# Designing a minibinder against endoribonuclease YbeY

The target was endoribonuclease YbeY from a Chloroflexota bacterium.

Target sequence: MEINIVIAPKFARRISHKELRAAATRVLAAETPDVINSLSIVIVGDRAMKNYNRRFHQVNAPTDVLSFASPLHDEYLGDVIISYDTAKENARRAGWRVRDELELLITHGILHLLGYDDATPGAREAMWRRQAEILEQVSANSWS

Starting binder sequence: LADIDEILEAGNRDELVRISKAHHRALAQNTTLSDDEILELVARIPESTRKAYERIQEEERRRQ

Structure prediction before any mutation:
């Protein structure tokens, strides 16, 4: 299992590589305990996300997480891209720490790479339920 | 990192996997790229990998 952490230099001192890798490892252990997976977690700002979304999507607004699946999915799942600026604002609104929000976004992004989607209400509900289950497991382990 | 063309030139699946993973690792070790440059490379690596994968699969089909 190889989890690459890419943090844009302007955020490098605000985020622990180890914490991001641990969050991704927990999701992979819950979803694919018998499969060796590799992926990247990429942290950038709202400006870069907004510019990227405008080029390749129809919405000119920051997106908090993007997932790019790899064509080599059995050797490399893909990339999860997160806006640190959006994660910080989301955490402030939710009343929890930025690291809690980053773990939520990492969980969401990895589930997308693993084939979950939210295109239909049923698929969305299944994805959100699994996301919540994983996050409850992480929270219980943190207190243990 | 600047040599995305190395991915396109992979000769077989094992080499493609090795080279693609090496580029992801190099991106992770980077300290000088801007957000926009990072996202550009993140998008290009899987695109180039798909092109090389399809070429390798076609070449293997021709051998059979």
């Amino acid at each position: 299992m190889e989890i690459n952490i890419v943090i844009a230099p302007k955020f490098a001192r605000r985020i622990s590589h180890k914490e991001l890798r641990a969050a991704a490892t927990r999701v992979l252990a819950a979803e694919t305990p018998d499969v060796i997976n590799s992926l990247s977690i990429v942290i950038v700002g709202d400006r870069a996300m907004k510019n990227y979304n405008r080029r390749f999507h129809q919405v000119n607004a920051p997106t908090d997480v993007l997932s790019f699946a790899s064509p080599l999915h059995d050797e490399y799942l893909g990339d999860v891209i997160i806006s640190y600026d959006t994660a910080k604002e989301n955490a402030r609104r939710a009343g929890w720490r930025v690291r809690d929000e980053l773990e939520l976004l990492i969980t969401h992004g990895i589930l997308h790479l693993l084939g979950y989607d939210d295109a239909t209400p049923g698929a969305r509900e299944a994805m959100w339920r699994r996301q919540a289950e994983i996050l409850e497991q992480v929270s219980a382990n943190s207190w243990s | 990192l600047a040599d995305i063309d190395e991915i396109l030139e992979a000769g077989n699946r094992d080499e493609l996997v090795r080279i693609s993973k090496a580029h992801h690792r190099a991106l992770a070790q980077n300290t000088t790229l801007s957000d926009d440059e990072i996202l550009e490379l993140v998008a290009r690596i899987p695109e180039s990998t798909r092109k090389a994968y399809e070429r390798i699969q076609e070449e293997e089909r021709r051998r059979q």

Nothing was measured in the laboratory: every structure and every effect on binding was a model's prediction.

## Helices 2 and 3 and the loop between them

Round 1 made the replacement A28V in binder helix 2, and it underperformed the starting design in silico. Alanine had rested against target Asn4, and valine did the same. Elsewhere, binder His24 gained a hydrogen bond to target Asp79, while binder Leu39 lost touch with target Val44. The larger side chain may have shifted the helix slightly. The starting design remained the reference, the best design so far and the one to which new replacements were applied.

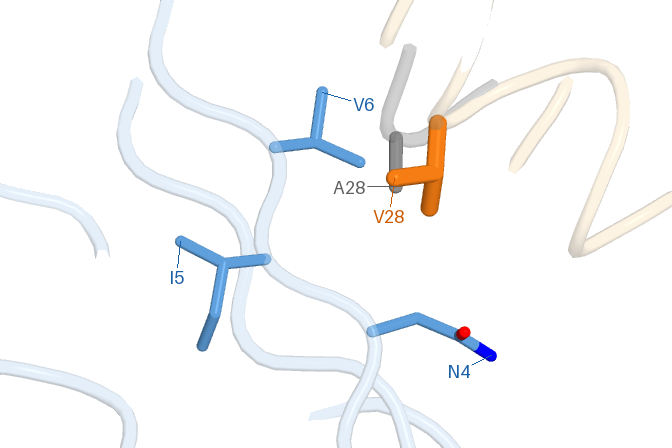
A28V beside target Asn4, Ile5 and Val6, with the old side chain in gray, the new one in orange and target residues in blue. The close-ups each come from a single predicted structure, whose polar contacts are dashed; only those that persist from model to model count as bonds in the text.

In round 2, H24M/E40D outperformed the reference in silico. On helix 2, methionine gave up histidine's hydrogen bond to target Tyr76 but still lay against that residue, a reasonable setting for a flexible, nonpolar side chain. On helix 3, the shorter aspartate kept glutamate's salt bridge to target Arg55. Binder Lys21, Asp36 and Ala43 gained contacts with target Tyr76, Asn51 and Phe68, respectively, while binder Ala28 and Leu39 drew back from target Asn4 and Val44. Neither replacement could be credited alone, and both were carried forward in the new reference.

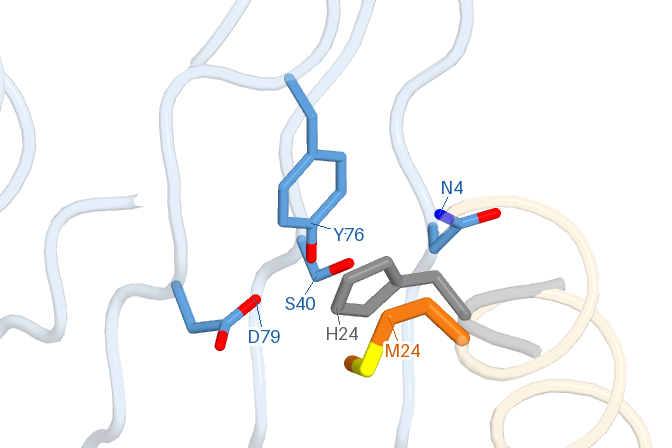
H24M with target Asn4, Ser40, Tyr76 and Asp79.

Round 3 combined L33F/Y53R, which underperformed by a wide margin in silico. Binder Leu33, in the loop, had only grazed target Pro9, whereas binder Tyr53 had leaned on target Pro71. The variant could not be placed reliably on the target. Losing the pairing of an aromatic ring with proline might have mattered, but so might the change in the loop.

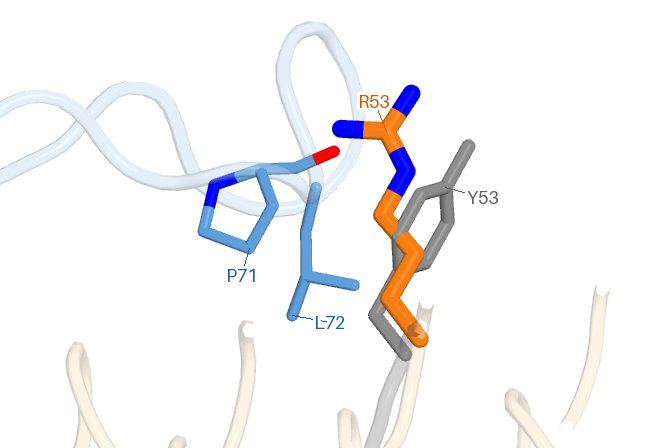
Y53R near target Pro71 and Leu72, with the variant superimposed on the reference pose.

With L39H, round 4 roughly matched the reference in silico. Leucine on helix 3 had sat among target Ala48, Met49, Tyr52 and Ile81. Histidine instead touched target Val44 and Ala48 and had a backbone hydrogen bond to Tyr52, while binder Asp36 lost its contacts with target Ala48 and Asn51. Gains and losses apparently balanced, suggesting that this largely hydrophobic patch could accept a polar but mostly uncharged ring. Leucine was retained.

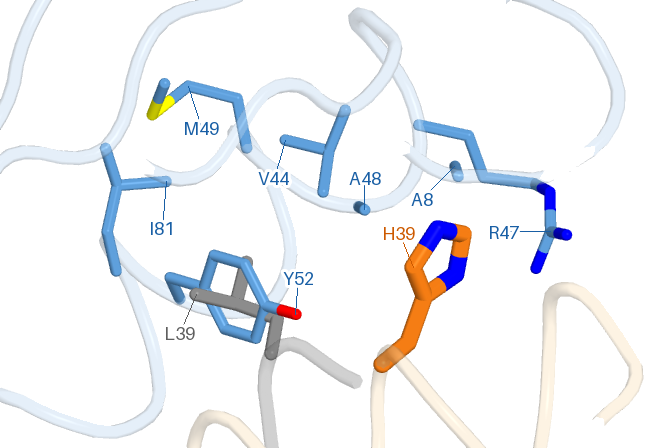
L39H among target residues including Val44, Ala48, Met49, Tyr52 and Ile81.

The round 5 pair, L27H/I38L, underperformed heavily in silico. Binder Leu27 and Ile38 had converged on target Val6 from separate helices, with Ile38 also reaching target Ala8. No dependable binding pose emerged. Added polarity at one position or altered branching at the other could have spoiled this small nonpolar cluster.

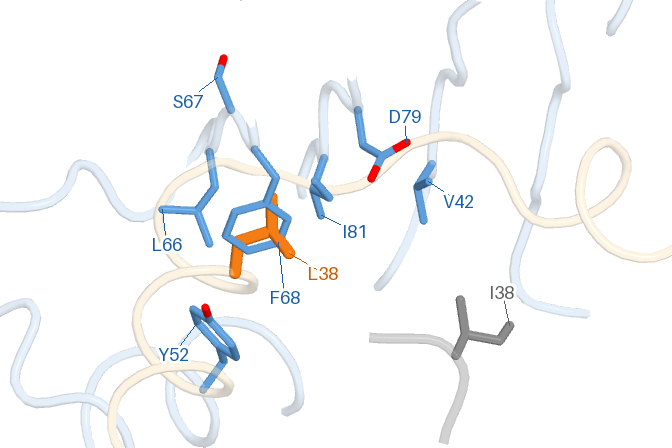
I38L overlaid on the reference pose, with target residues including Val42, Phe68 and Ile81.

## The target's loop around Leu72 and the neighboring strand

Round 6 introduced K21Y/T49W, and the design greatly underperformed in silico. In the reference, binder Lys21 lay along target Tyr76, and binder Thr49 met target Pro71 and Leu72. With aromatic side chains at both positions, the model found no convincing arrangement of the complex. Crowding against this target loop was a possible cause, though it could not be assigned to either replacement.

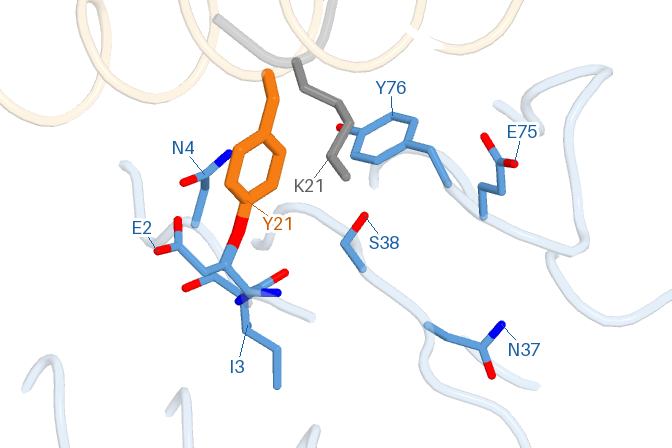
K21Y with nearby target residues including Glu2, Ser38, Glu75 and Tyr76.

R25H/T49W, in round 7, also underperformed substantially in silico. Histidine exchanged arginine's salt bridge to target Glu2 for hydrogen bonds to Glu2 and Asn4. Tryptophan kept threonine's partners and added target Ser70 and Tyr76, but binder Val42 and Arg50 came away from target Phe68 and Pro71. The lost charge pair or a displaced helix 3 may have outweighed the wider reach of the tryptophan.

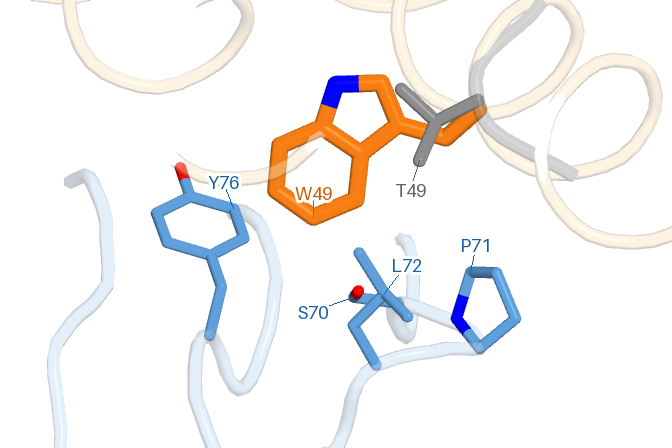
T49W against target Ser70, Pro71, Leu72 and Tyr76.

## The binder loop and its flanking helices

Round 8 tested L33F alone, which underperformed sharply in silico. A leucine that merely brushed target Pro9 became phenylalanine, and the binder no longer had a well-defined position on the target. This replacement was therefore enough to produce a decline like that of round 3, leaving the effect of Y53R unknown. With so little direct contact, Leu33 may have mattered mainly for the shape of the binder's own loop.

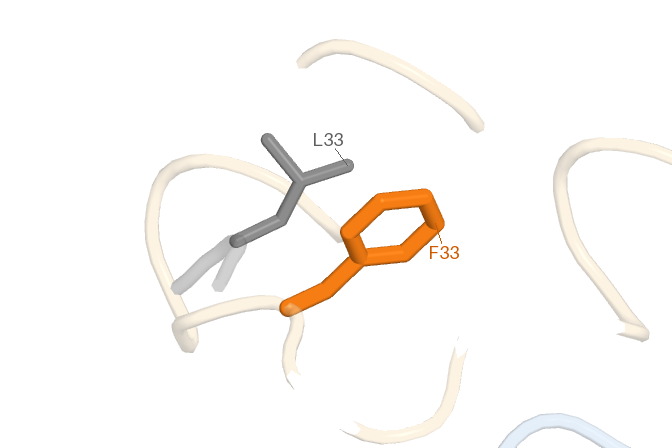
L33F in the binder loop, with no target residue near enough to be drawn.

In round 9, A43W performed on a par with the reference in silico. Alanine on helix 3 had touched target Tyr52 and Phe68, whereas tryptophan touched Tyr52 and Phe56. Binder Ala28 and Leu39 recovered their contacts with target Asn4 and Val44, but binder Lys21 and Asp36 lost contacts. This aromatic patch seemed to have room for a large ring without rewarding it, and alanine stayed.

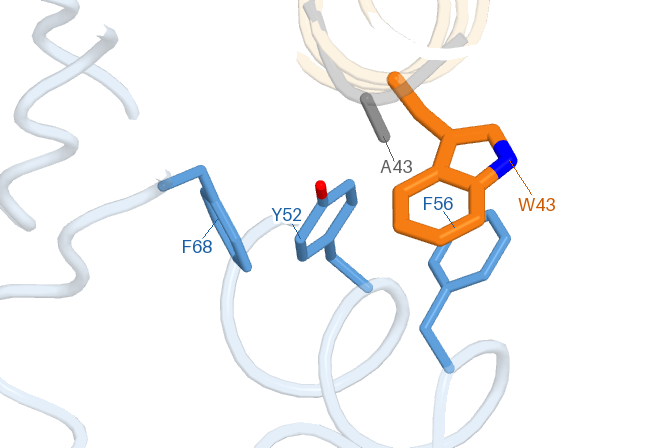
A43W beside target Tyr52, Phe56 and Phe68.

The replacement in round 10 was A28L, which underperformed by a large margin in silico. Alanine had only skimmed target Asn4, Ile5 and Val6, and the leucine variant yielded no trustworthy pose. Together with the valine result, this suggested that helix 2 passed too close to the target strand to accommodate a bigger side chain here.

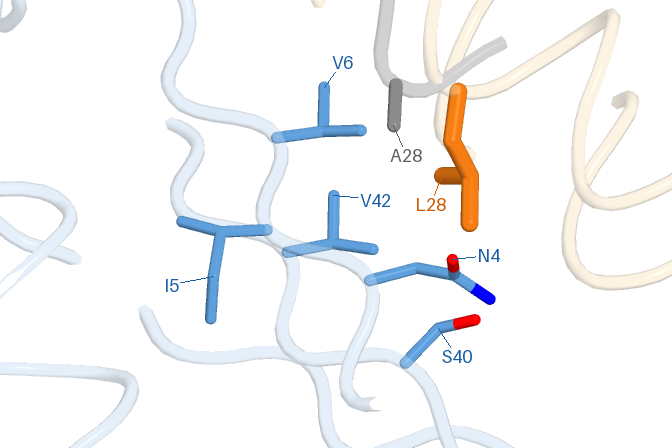
A28L facing target Asn4, Ile5, Val6, Ser40 and Val42.

Round 11 brought T31I/D36V, and it underperformed severely in silico. Binder Thr31, in the loop, had been at the fringe of target Pro9. Binder Asp36 had contacted target Ala48 and hydrogen-bonded to Asn51. The variant's placement was too uncertain to read new contacts. A valine side chain cannot hydrogen-bond and is a poor helix former, but the loop isoleucine could equally have been responsible.

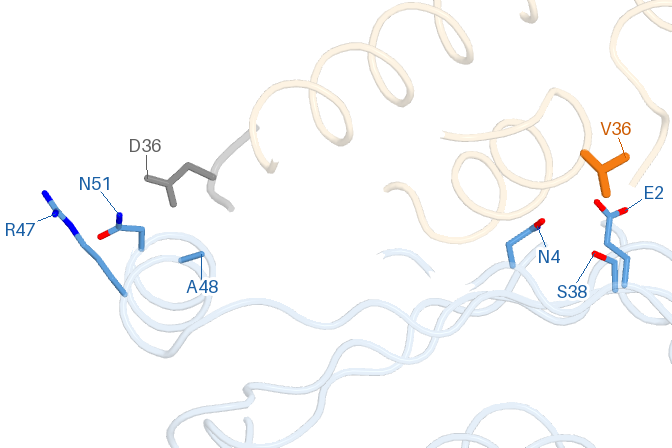
D36V superimposed on the reference pose, with target residues including Arg47, Ala48 and Asn51.

For round 12, the replacements were L27M/L33F, which strongly underperformed in silico. The original leucines had contacted target Val6 and, faintly, Pro9, and the variant had no settled binding mode. Since L33F had done as much alone, the result said little about methionine at binder position 27.

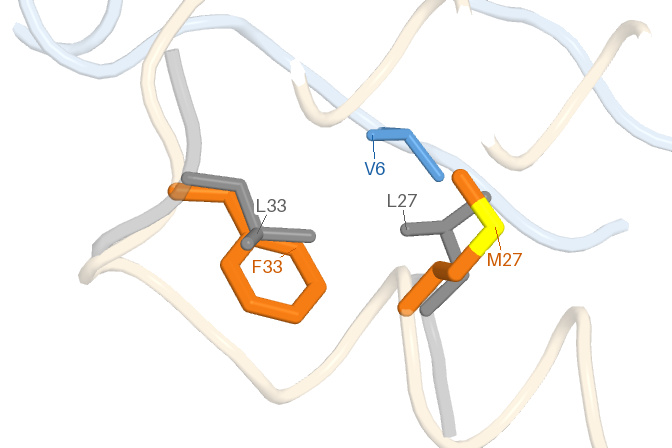
L27M/L33F shown with target Val6.

In round 13, L39E underperformed drastically in silico. Leucine had nestled among target Ala48, Met49, Tyr52 and Ile81, and with glutamate no reliable complex was predicted. The contrast with histidine in round 4 suggested that the patch tolerated some polarity but not a carboxylate, which is costly to remove from water without a compensating partner.

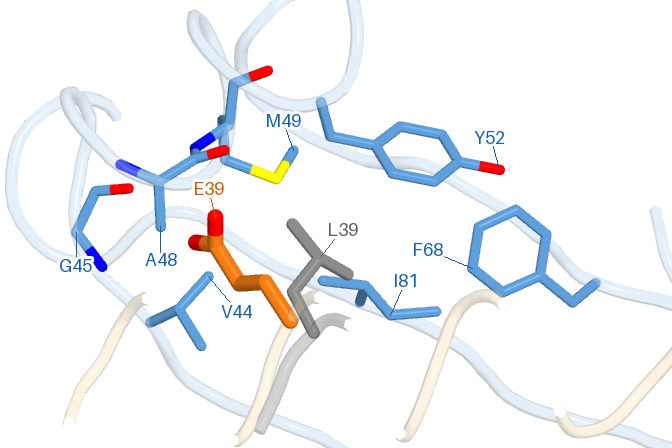
L39E laid over the reference pose, amid target residues including Val44, Ala48, Met49, Tyr52 and Ile81.

Round 14 tried L33W, which underperformed greatly in silico. Like leucine, tryptophan hardly reached target Pro9. The complex remained defined, and binder Arg13 even gained contacts with target Leu72 and Asp74, as did binder Pro46 with target Phe68. The contacts did not explain the decline.

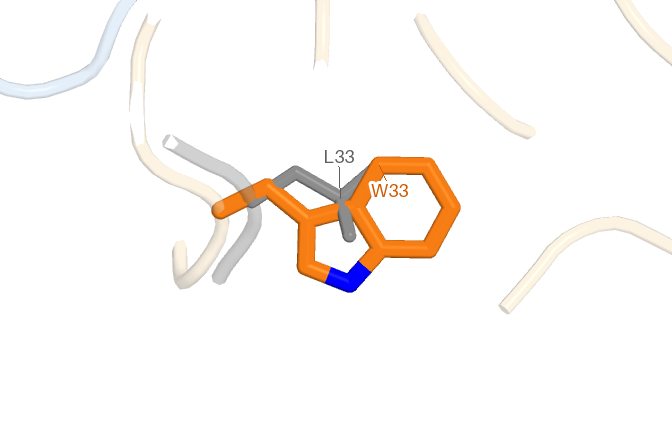
L33W in the binder loop, with no target residue within drawing distance.

L33Y followed in round 15 and underperformed in silico, though less steeply than the other aromatic replacements here. Contact with target Pro9 stayed marginal. Binder Arg13 made the same gains as in round 14, and binder Ala43 moved from target Phe68 to Phe56, while binder Val42 and Thr49 lost target Phe68 and Pro71. All three aromatic side chains had fared worse than leucine, perhaps because a rigid ring altered how the loop positioned the helices.

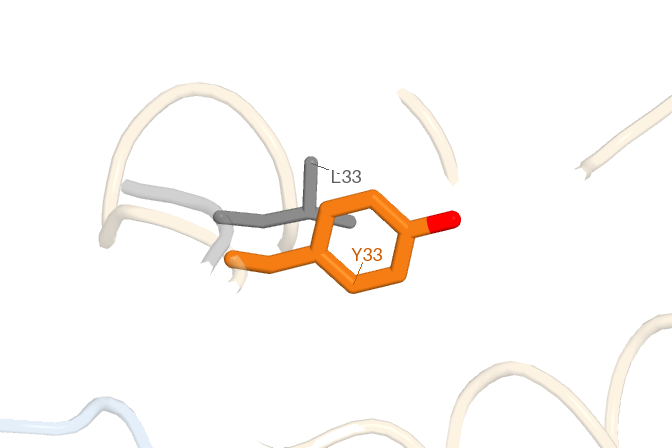
L33Y in the binder loop, without any target residue close enough to show.

The round 16 variant, R25H/L33P, underperformed heavily in silico. It removed the arginine that paired with target Glu2 and the leucine near target Pro9, and its position on the target was unresolved. Proline restricts the backbone and might have distorted the loop. R25H had now appeared in two large declines, but never alone, so its share remained uncertain.

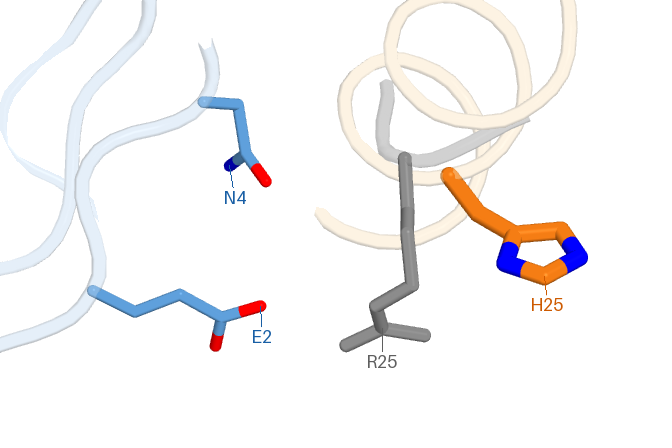
R25H next to target Glu2 and Asn4.

## Helix faces opposite the target's loops and aromatic residues

Round 17 paired L16Y/D35Q, which underperformed by a wide margin in silico. Binder Leu16 had made only light contact with target Leu72. Binder Asp35 had done much more, forming a salt bridge with target Lys10, hydrogen-bonding to the backbone of Gly45 and resting against Val44 and Ala48. No credible pose was obtained. Neutral, longer glutamine could plausibly have broken that network, although the added tyrosine could not be excluded as the cause.

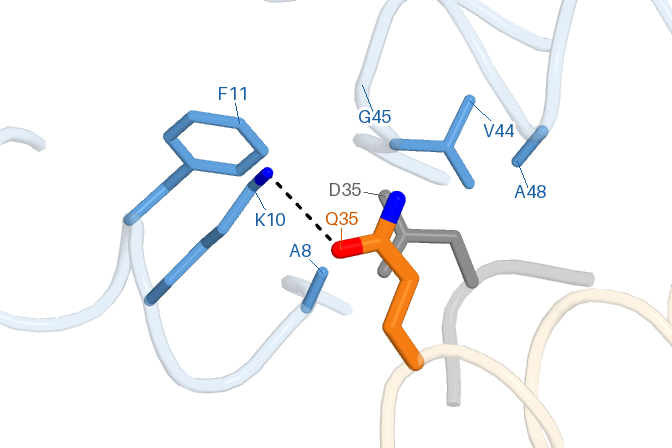
D35Q among target Ala8, Lys10, Phe11, Val44, Gly45 and Ala48.

With K21A, round 18 sharply underperformed in silico. Lysine's long side chain had lain against target Tyr76, whereas alanine made no persistent contact with the target. Binder Arg50 also lost target Pro71, although binder Arg13 gained Leu72. Reach probably mattered here, and so perhaps did a positive charge near target Glu2 and Glu75.

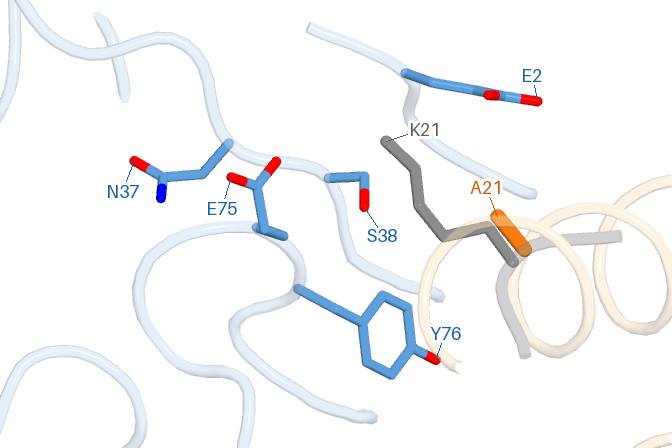
K21A near target Glu2, Asn37, Ser38, Glu75 and Tyr76.

Round 19 made the replacement P46R, which outperformed the reference by a wide margin in silico. Proline in helix 3 had scarcely reached target Asp79. Arginine hydrogen-bonded to target Tyr52 and lay against Phe68, a role suited to its long aliphatic stem and polar tip. Binder Leu39 and Ala43 gained contacts with target Val44 and Phe56, while binder Lys21 left target Tyr76 and binder Asp36 left target Ala48 and Asn51. The predicted gain may have come from the new contacts, from relieving the helix of a proline, or from both. This variant became the reference.

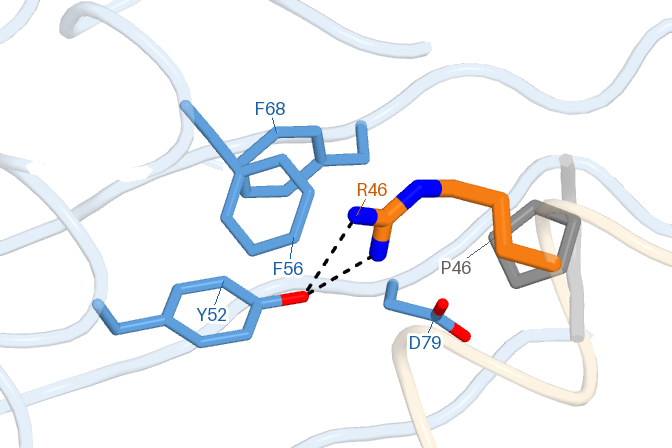
P46R with target Tyr52, Phe56, Phe68 and Asp79.

## The interface as a whole

The best design overall carried H24M/E40D/P46R. It far outperformed the starting design in silico, and its interface was predicted with confidence.

Final binder sequence: LADIDEILEAGNRDELVRISKAHMRALAQNTTLSDDEILDLVARIRESTRKAYERIQEEERRRQ

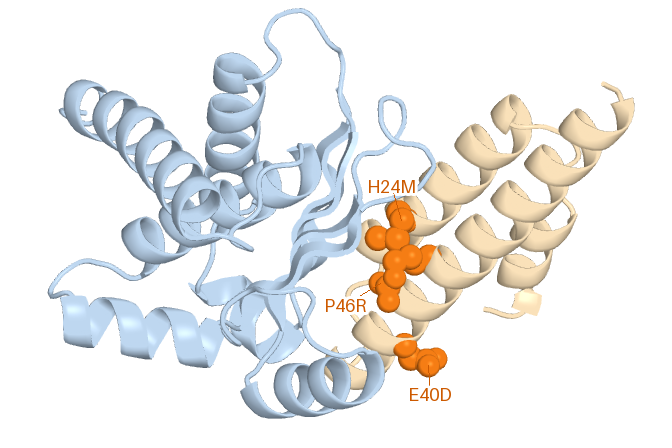
The final complex, with the target in pale blue, the binder in pale orange and the side chains that differ from the start as orange spheres.

The predictions favored a binder with a nonpolar center. Binder Leu27 and Ile38 covered target Val6, Leu39 sat among target Val44, Ala48, Tyr52 and Ile81, and Ala43 met target Tyr52 and Phe56. Beside them, the clearest single gain came from a long, hydrogen-bonding arginine at binder position 46. Binder Leu16, Val17, Thr49 and Tyr53 covered the target loop at Pro71 and Leu72. Binder Met24 and Asp40 were favored as a pair, although neither was among the final contacts.

Around this center, the favored design kept charges complementary to the target's: binder Arg13 with target Asp74, Arg25 with target Glu2, and Asp35 with target Lys10. Lysine was strongly preferred to alanine at binder position 21, where it finally hydrogen-bonded to target Ser38.

The predictions disfavored enlarging binder Ala28, placing an aromatic ring at loop position 33, putting a negative charge at position 39 and truncating Lys21. Histidine at 39 and tryptophan at 43 were tolerated without benefit. Other replacements lost ground only in pairs, which warranted caution but did not rule them out individually.